An aspartate stands out on the target's sheet, its negative charge set beside a lysine on a face made largely of alanines and other nonpolar residues. The target is a bacterial reactive intermediate/imine deaminase, and the binder is a helical miniprotein of 63 residues. All structures and binding changes here come from computer prediction, and none has been measured at the bench.

Target sequence: MPLQSIQTDKAPAAIGPYSQGIAAGPLRFVSGQLGLDPATGKLVGEEFSDQVRQALQNLHRIVEAGGDSLRQVAAVDVFLTDIGKFAEFNEIYKEFFSGHRPARAVVEVSALPIGAQVEVKCIVYSETA

Starting binder, the initial running best: MTAEELLEIVESNDFNPVIRDYLYTMLASLRNDPFMSPEDRQFYLDLIELIIAVAIEYEEQGH

Structure prediction before any mutation:
């Protein structure tokens, strides 16, 4: 069965030769999301919390475009340029998932594209194929 | 399977590049995440195995 692209205008456009997400059978792979405004393609601002909220919202829109809900997110990978902001990230993250608790990895990186402070990506396990 | 055994499988197969990148990301997270709980570690290992199984079914025969 072929891979299928996931696309939505409600999240930042994919630039280059990749998709916002792909589907492979019951699995969805959502490409890394930065705190970009979907309309402008630019960072929403310099504030860490604003970037976190926007990055998670972008992720959410792509999950929905694949036909799924946040409750079907199985794993989330989080990249921070400053691990010292983990507690702040975590408060927003907990509210975003609203009691759902995907498996999660959080790592610190030296830099993210365009000076972003946070990137999130996820794997969705869709219902029975 | 151990993370090392899973990495060997990823390196010895010609998976779709998007799936390979996700597998490498997850394996790196197992190594580098200071906050991952034991339960999340086991879930990542199980999920990597599932992704590999799906990838073999979808991809390996076609190239």
């Amino acid at each position: 069965m072929p891979l299928q692209s996931i696309q939505t205008d409600k999240a930042p456009a994919a630039i280059g030769p990749y998709s916002q997400g792909i589907a492979a059978g019951p699995l969805r792979f959502v490409s890394g999301q930065l705190g970009l405004d979907p309309a402008t393609g630019k960072l929403v601002g310099e504030e860490f919390s604003d970037q976190v909220r926007q990055a998670l919202q972008n992720l959410h829109r792509i999950v929905e475009a694949g036909g799924d809900s946040l409750r079907q997110v199985a794993a989330v990978d989080v990249f921070l340029t400053d691990i010292g902001k983990f507690a702040e990230f975590n408060e927003i993250y907990k509210e975003f998932f609203s009691g759902h608790r995907p498996a999660r990895a959080v790592v610190e990186v030296s830099a993210l594209p365009i000076g972003a402070q946070v990137e999130v990506k996820c794997i969705v396990y869709s219902e029975t194929a | 399977m151990t993370a090392e055994e899973l990495l060997e499988i990823v390196e010895s197969n010609d998976f779709n590049p998007v799936i390979r990148d996700y597998l490498y990301t997850m394996l790196a997270s197992l190594r580098n995440d200071p906050f991952m709980s034991p339960e999340d570690r086991q879930f990542y290992l199980d999920l990597i195995e599932l992704i590999i199984a799906v990838a073999i079914e979808y991809e390996e025969q076609g190239h």

The first step puts leucine in place of Ile51, which sits in the binder's third helix against the target's Leu27 and Phe29. It would seem that this leaves predicted affinity lower. The variant cannot be placed reliably on the target, so its contacts are unknown. The two side chains are isomers, which suggests that shape matters here as well as greasiness.

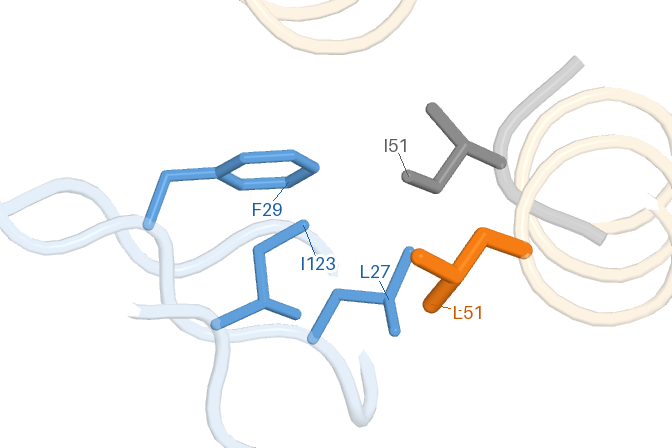
Leucine in place of Ile51 near Leu27, Phe29 and Ile123, with the old side chain gray, the new one orange and target residues blue. The close-ups each come from a single predicted structure, whose polar contacts are dashed; only those that persist from model to model count as bonds in the text.

Next comes glutamine in place of Ile19, a second-helix residue resting on the target's Leu3 and Phe29. Bearing this substitution, the binder is predicted to bind much less strongly. Its position becomes uncertain, perhaps because a polar amide is a poor partner for these hydrocarbon side chains.

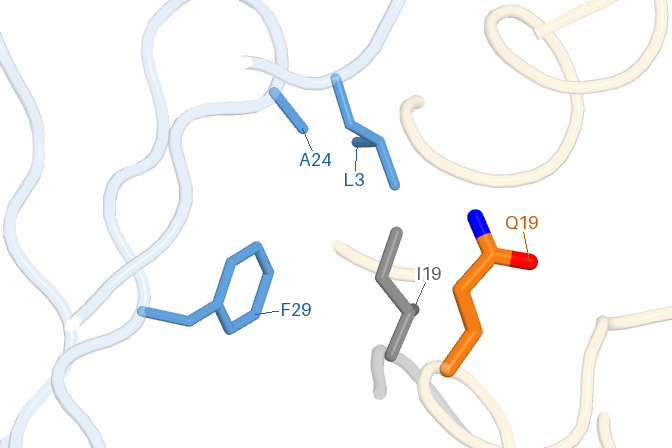
Glutamine in place of Ile19, laid onto the earlier pose near Leu3, Ala24 and Phe29.

The binder's loop residue Asp33 touches the target's Ala105 and Val106 and hydrogen-bonds to the Val106 backbone. With tryptophan tried in its place, binding drops, per the model. No dependable arrangement emerges; the large indole may lack room so close to the target's strand.

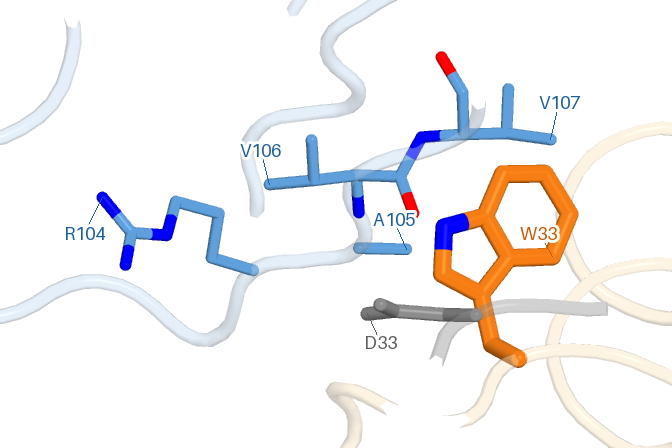
Tryptophan in place of Asp33 beside the target's Arg104 through Val107.

One step combines isoleucine in place of Asn16, a loop residue touching the target's Leu3, with alanine in place of Val54, which meets the target's Leu27 from the third helix. When introduced together, they greatly impair predicted binding. The geometry of the complex is left in doubt. Alanine may leave a gap and isoleucine may strain the loop, but their effects cannot be separated.

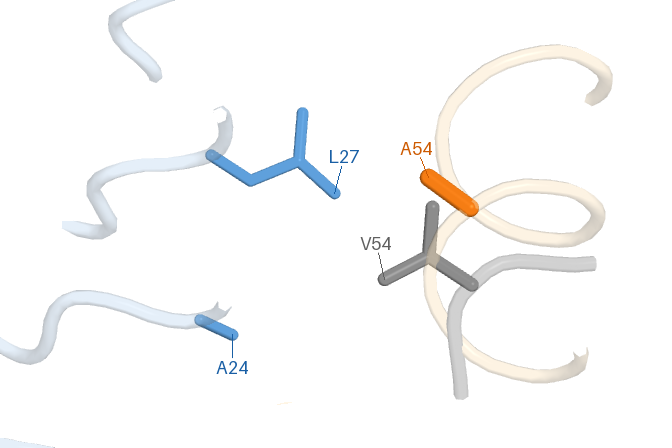
Alanine in place of Val54 near Ala24 and Leu27.

Tyrosine in place of Ile51 returns to the contact with the target's Leu27 and Phe29. Here the substitution lowers predicted binding sharply. There is no trustworthy structure to inspect, but a spot that disfavors even leucine is unlikely to accommodate a broad ring.

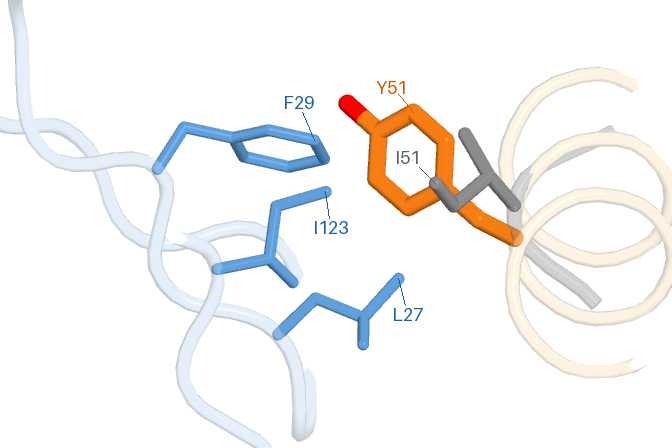
Tyrosine in place of Ile51, laid onto the earlier pose near Leu27, Phe29 and Ile123.

In the binder's third helix, Asp40 lies against the target's Ala103 and hydrogen-bonds to the Arg104 backbone. Histidine in its place renders the binder less potent in the prediction. The docking is uncertain. A compact carboxylate accepts backbone hydrogen bonds well, and an imidazole may not reproduce that geometry.

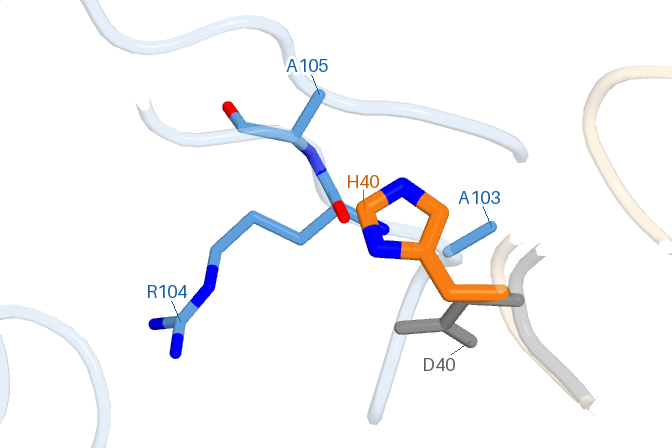
Histidine in place of Asp40, laid onto the earlier pose near Ala103, Arg104 and Ala105.

Asparagine in place of Tyr44 alters the same helix. The tyrosine covers the target's Ala75, Asp77, Ala103, Arg104 and Ala105, and hydrogen-bonds to Asp77 and the backbones of Val76 and Ala105. It would seem that asparagine leaves computed affinity lower. The model settles on no clear placement, and the short amide probably can neither cover this surface nor reach those partners.

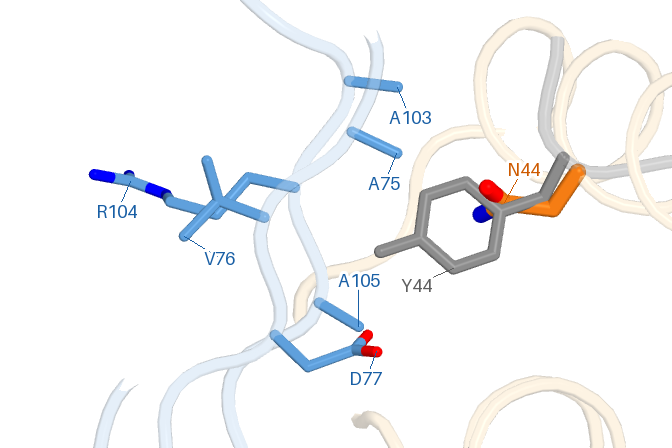
Asparagine in place of Tyr44, facing Ala75 through Asp77 and Ala103 through Ala105.

Histidine in place of Ile51 offers another ring to the target's Leu27 and Phe29. Bearing it, the binder is expected to bind far less strongly. Again the placement is unreliable. Leucine, tyrosine and histidine together suggest a snug nonpolar site that suits isoleucine's shape and tolerates polar rings especially badly.

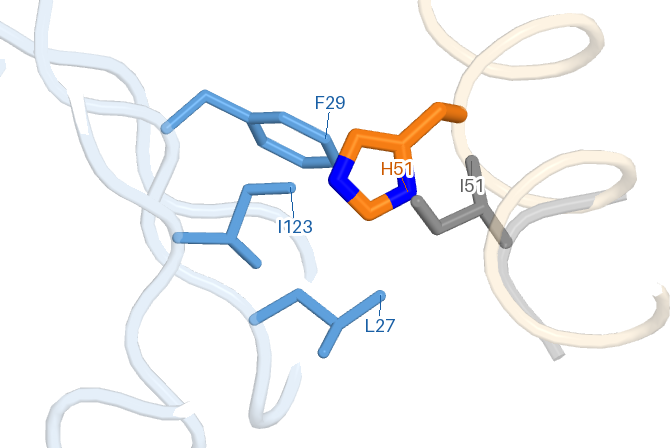
Histidine in place of Ile51 near Leu27, Phe29 and Ile123.

The binder's Leu47, also in the third helix, only grazes the target's Ala75 and Ile123. With methionine tried in its place, binding holds about steady, per the model. Methionine brushes Leu27, Ala74 and Ile123, while the binder's Leu50 picks up Leu27. Trading one light nonpolar contact for another apparently matters little, and the starting design remains the running best.

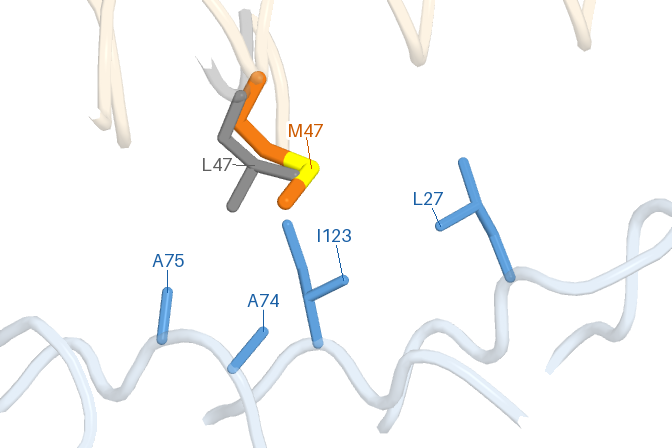
Methionine in place of Leu47 among Leu27, Ala74, Ala75 and Ile123.

The next step puts histidine in place of Asn16, the loop residue on the target's Leu3. When introduced into this binder, it improves predicted binding and becomes part of the running best. Histidine keeps Leu3 and also reaches the target's Ile22. Its flat ring probably covers more of this nonpolar edge while staying polar enough for an exposed loop.

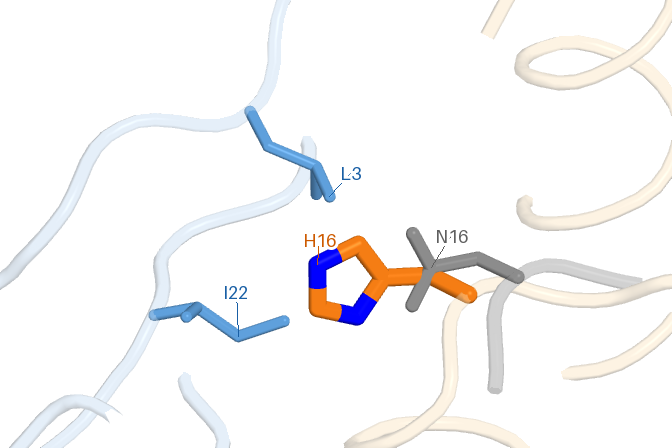
Histidine in place of Asn16 beside Leu3 and Ile22.

Glutamine in place of Asp21, a second-helix residue salt-bridged to the target's Lys121, comes with tryptophan in place of Tyr44, the ring hydrogen-bonded to the target's Asp77. Here the pair lowers predicted binding steeply. No convincing complex results. One substitution removes a charge and the other trades a hydroxyl for bulk, so either or both could be responsible.

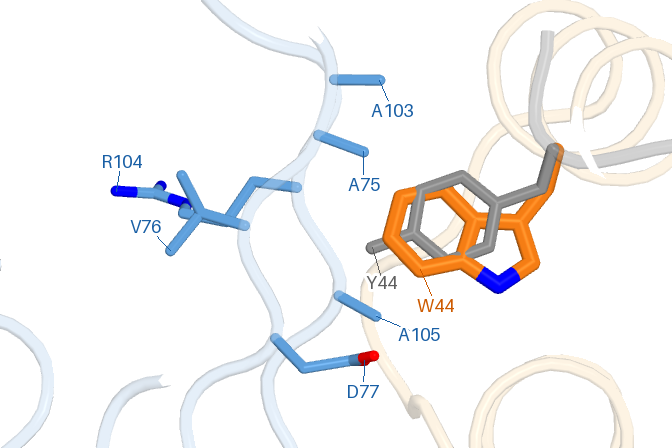
Tryptophan in place of Tyr44, facing Ala75 through Asp77 and Ala103 through Ala105.

Another step pairs glutamine in place of Asp40, which touches the target's Ala103 and bonds to the Arg104 backbone, with serine in place of Gln61, which bonds to the target's Met1 backbone from the end of the third helix. Together they render the binder less potent, by prediction. The fit is uncertain. Changing side-chain length could disrupt either hydrogen bond, and neither substitution can be singled out.

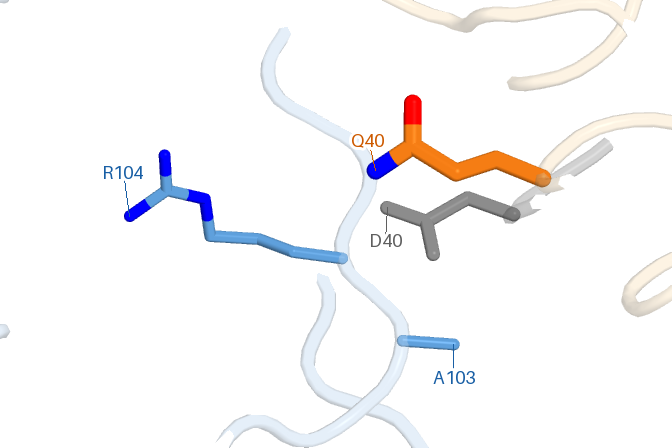
Glutamine in place of Asp40 near Ala103 and Arg104.

Alanine in place of Asp33 revisits the loop contact with the target's Ala105 and Val106, including the backbone hydrogen bond. It would seem that alanine leaves predicted affinity higher, and it joins His16 in the running best. It touches only Ala105. Elsewhere, the binder's Tyr22 shifts its backbone partner from Lys121 to Val30, and its Val54 loses Ala24. These contacts do not readily explain the gain. Given the tryptophan result, a small neutral residue may simply fit best, without the cost of stripping water from a charge.

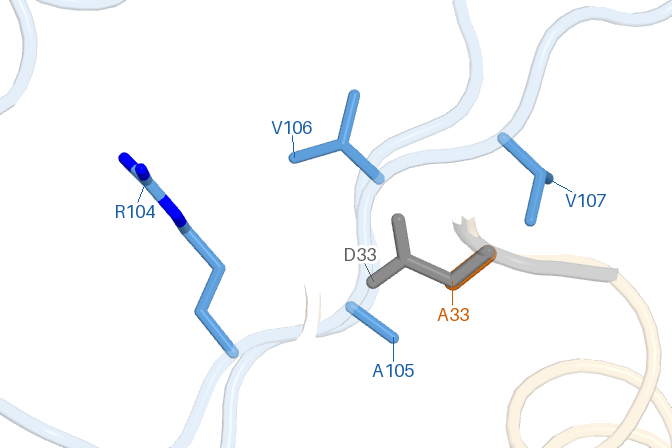
Alanine in place of Asp33 beside the target's Arg104 through Val107.

Methionine in place of Tyr44 changes the ring that spans the target's strands around Asp77 and Ala105. Bearing this substitution, the binder is modelled as binding less strongly. Methionine keeps Ala75, Ala103 and Arg104 but makes none of tyrosine's hydrogen bonds. The binder's Thr25 gains Phe79 but loses Asp77 and its bond to Lys121, and the Asp21 salt bridge disappears. With the asparagine result, this suggests that the site needs both tyrosine's reach and its hydroxyl.

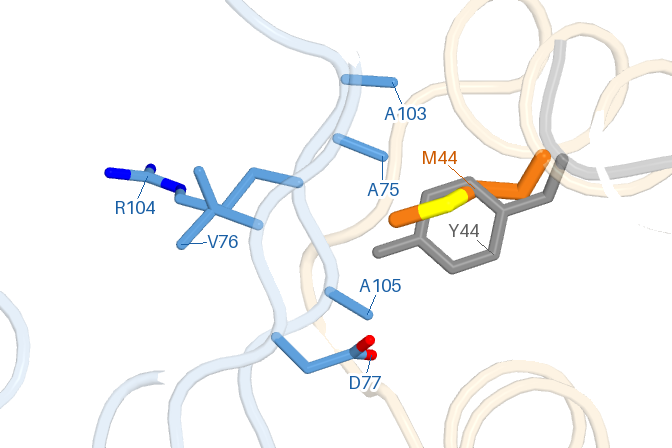
Methionine in place of Tyr44, facing Ala75 through Asp77 and Ala103 through Ala105.

The binder's Tyr22, in the second helix, lies on the target's Phe29, Val30, Lys121, Cys122 and Ile123 and bonds to the Val30 backbone. With glutamate tried in its place, binding holds roughly steady, per the model, and the running best keeps tyrosine. Glutamate retains Phe29 and Ile123 and forms a salt bridge with Lys121, but sits near the like-charged Asp77. The binder's Asp21 loses its own bridge, Ile19 loses Phe29, and Thr25 loses Asp77. Gains and costs plausibly cancel.

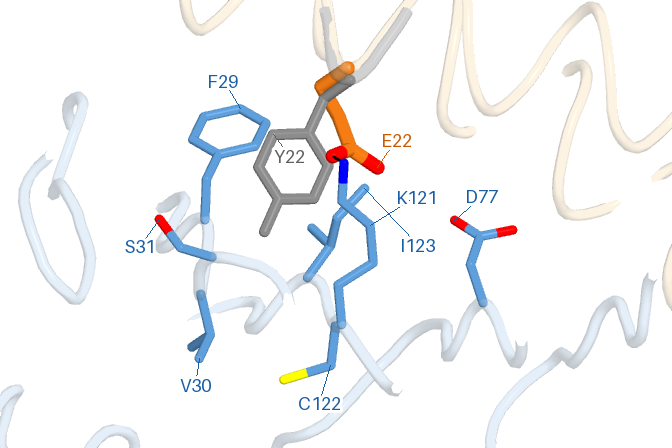
Glutamate in place of Tyr22 near Phe29, Val30, Asp77, Lys121 and Ile123.

Histidine in place of Tyr22, on that same patch, comes with isoleucine in place of Phe43, a third-helix residue touching the target's Ala74 and Ala103. When introduced together, they improve predicted binding, and both enter the running best. His22 contacts Phe29, Val30, Lys121 and Ile123 and bonds to the backbones of both Val30 and Cys122, while Ile43 keeps only Ala103. The binder's His16, Ile19 and Thr25 pick up Ile22, Leu3 and Phe79 respectively, and its Met26 loses Ile123. Imidazole can both donate and accept hydrogen bonds, which may help, but neither substitution is tested alone.

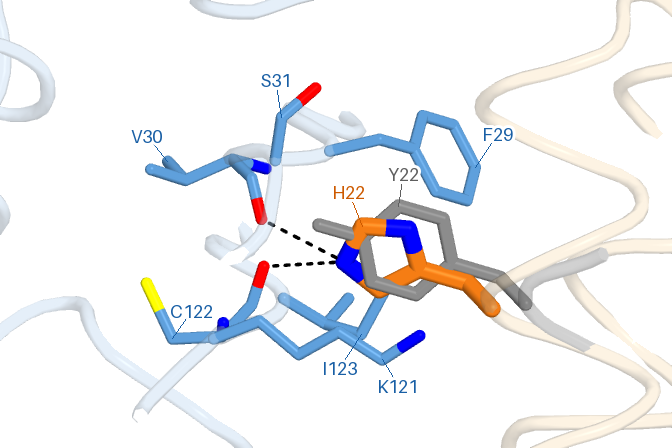
Histidine in place of Tyr22 near Phe29, Val30, Lys121, Cys122 and Ile123.

Tryptophan in place of Tyr58 enlarges a third-helix residue that rests on the target's Met1, Ala24 and Gly25 and bonds to the Gly25 backbone. Here the substitution lowers predicted binding greatly. Tryptophan keeps Ala24 and Gly25 and trades Met1 for Leu3, but loses the hydrogen bond. The binder's Pro34, Leu47 and Val54 gain contacts, while Thr25 leaves Lys121 and the distant Asp40 loses Ala103 and Arg104. The larger ring may shift the whole helix.

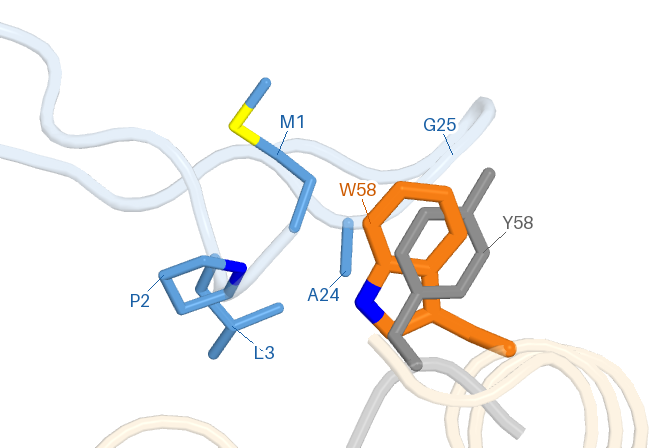
Tryptophan in place of Tyr58 near Met1, Pro2, Leu3, Ala24 and Gly25.

The best design overall carries His16, His22, Ala33 and Ile43. Its interface is modelled with confidence, and its predicted binding is far stronger than that of the starting design.

Final binder: MTAEELLEIVESNDFHPVIRDHLYTMLASLRNAPFMSPEDRQIYLDLIELIIAVAIEYEEQGH

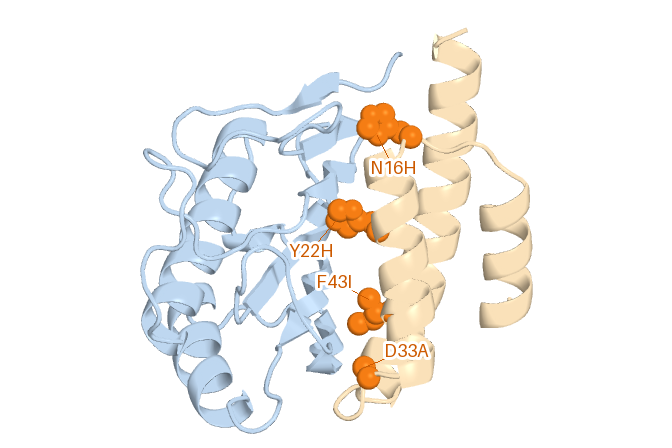
The whole final complex, with the target pale blue, the binder pale orange and side chains that differ from the start as orange spheres.

For this target, the predictions favor closely fitted nonpolar side chains combined with hydrogen bonds to exposed backbone. The binder's Ile19 and Ile51 cover the patch formed by the target's Leu3, Leu27 and Phe29. Its Tyr44 reaches the target's Asp77 and neighboring backbone, its short Asp40 meets the Arg104 backbone, and its Tyr58 bonds to Gly25. The binder's Thr25 and Ser29 also bond to the target's Lys121 and Asp77 respectively, though neither is varied.

The predictions also favor histidine at binder position 16, a small neutral residue at 33, and His22 together with Ile43, while position 47 accepts leucine or methionine. They argue against polar groups at 19 or 51, even a leucine at 51, tryptophan at 33 or 58, and giving up Asp40 or Tyr44.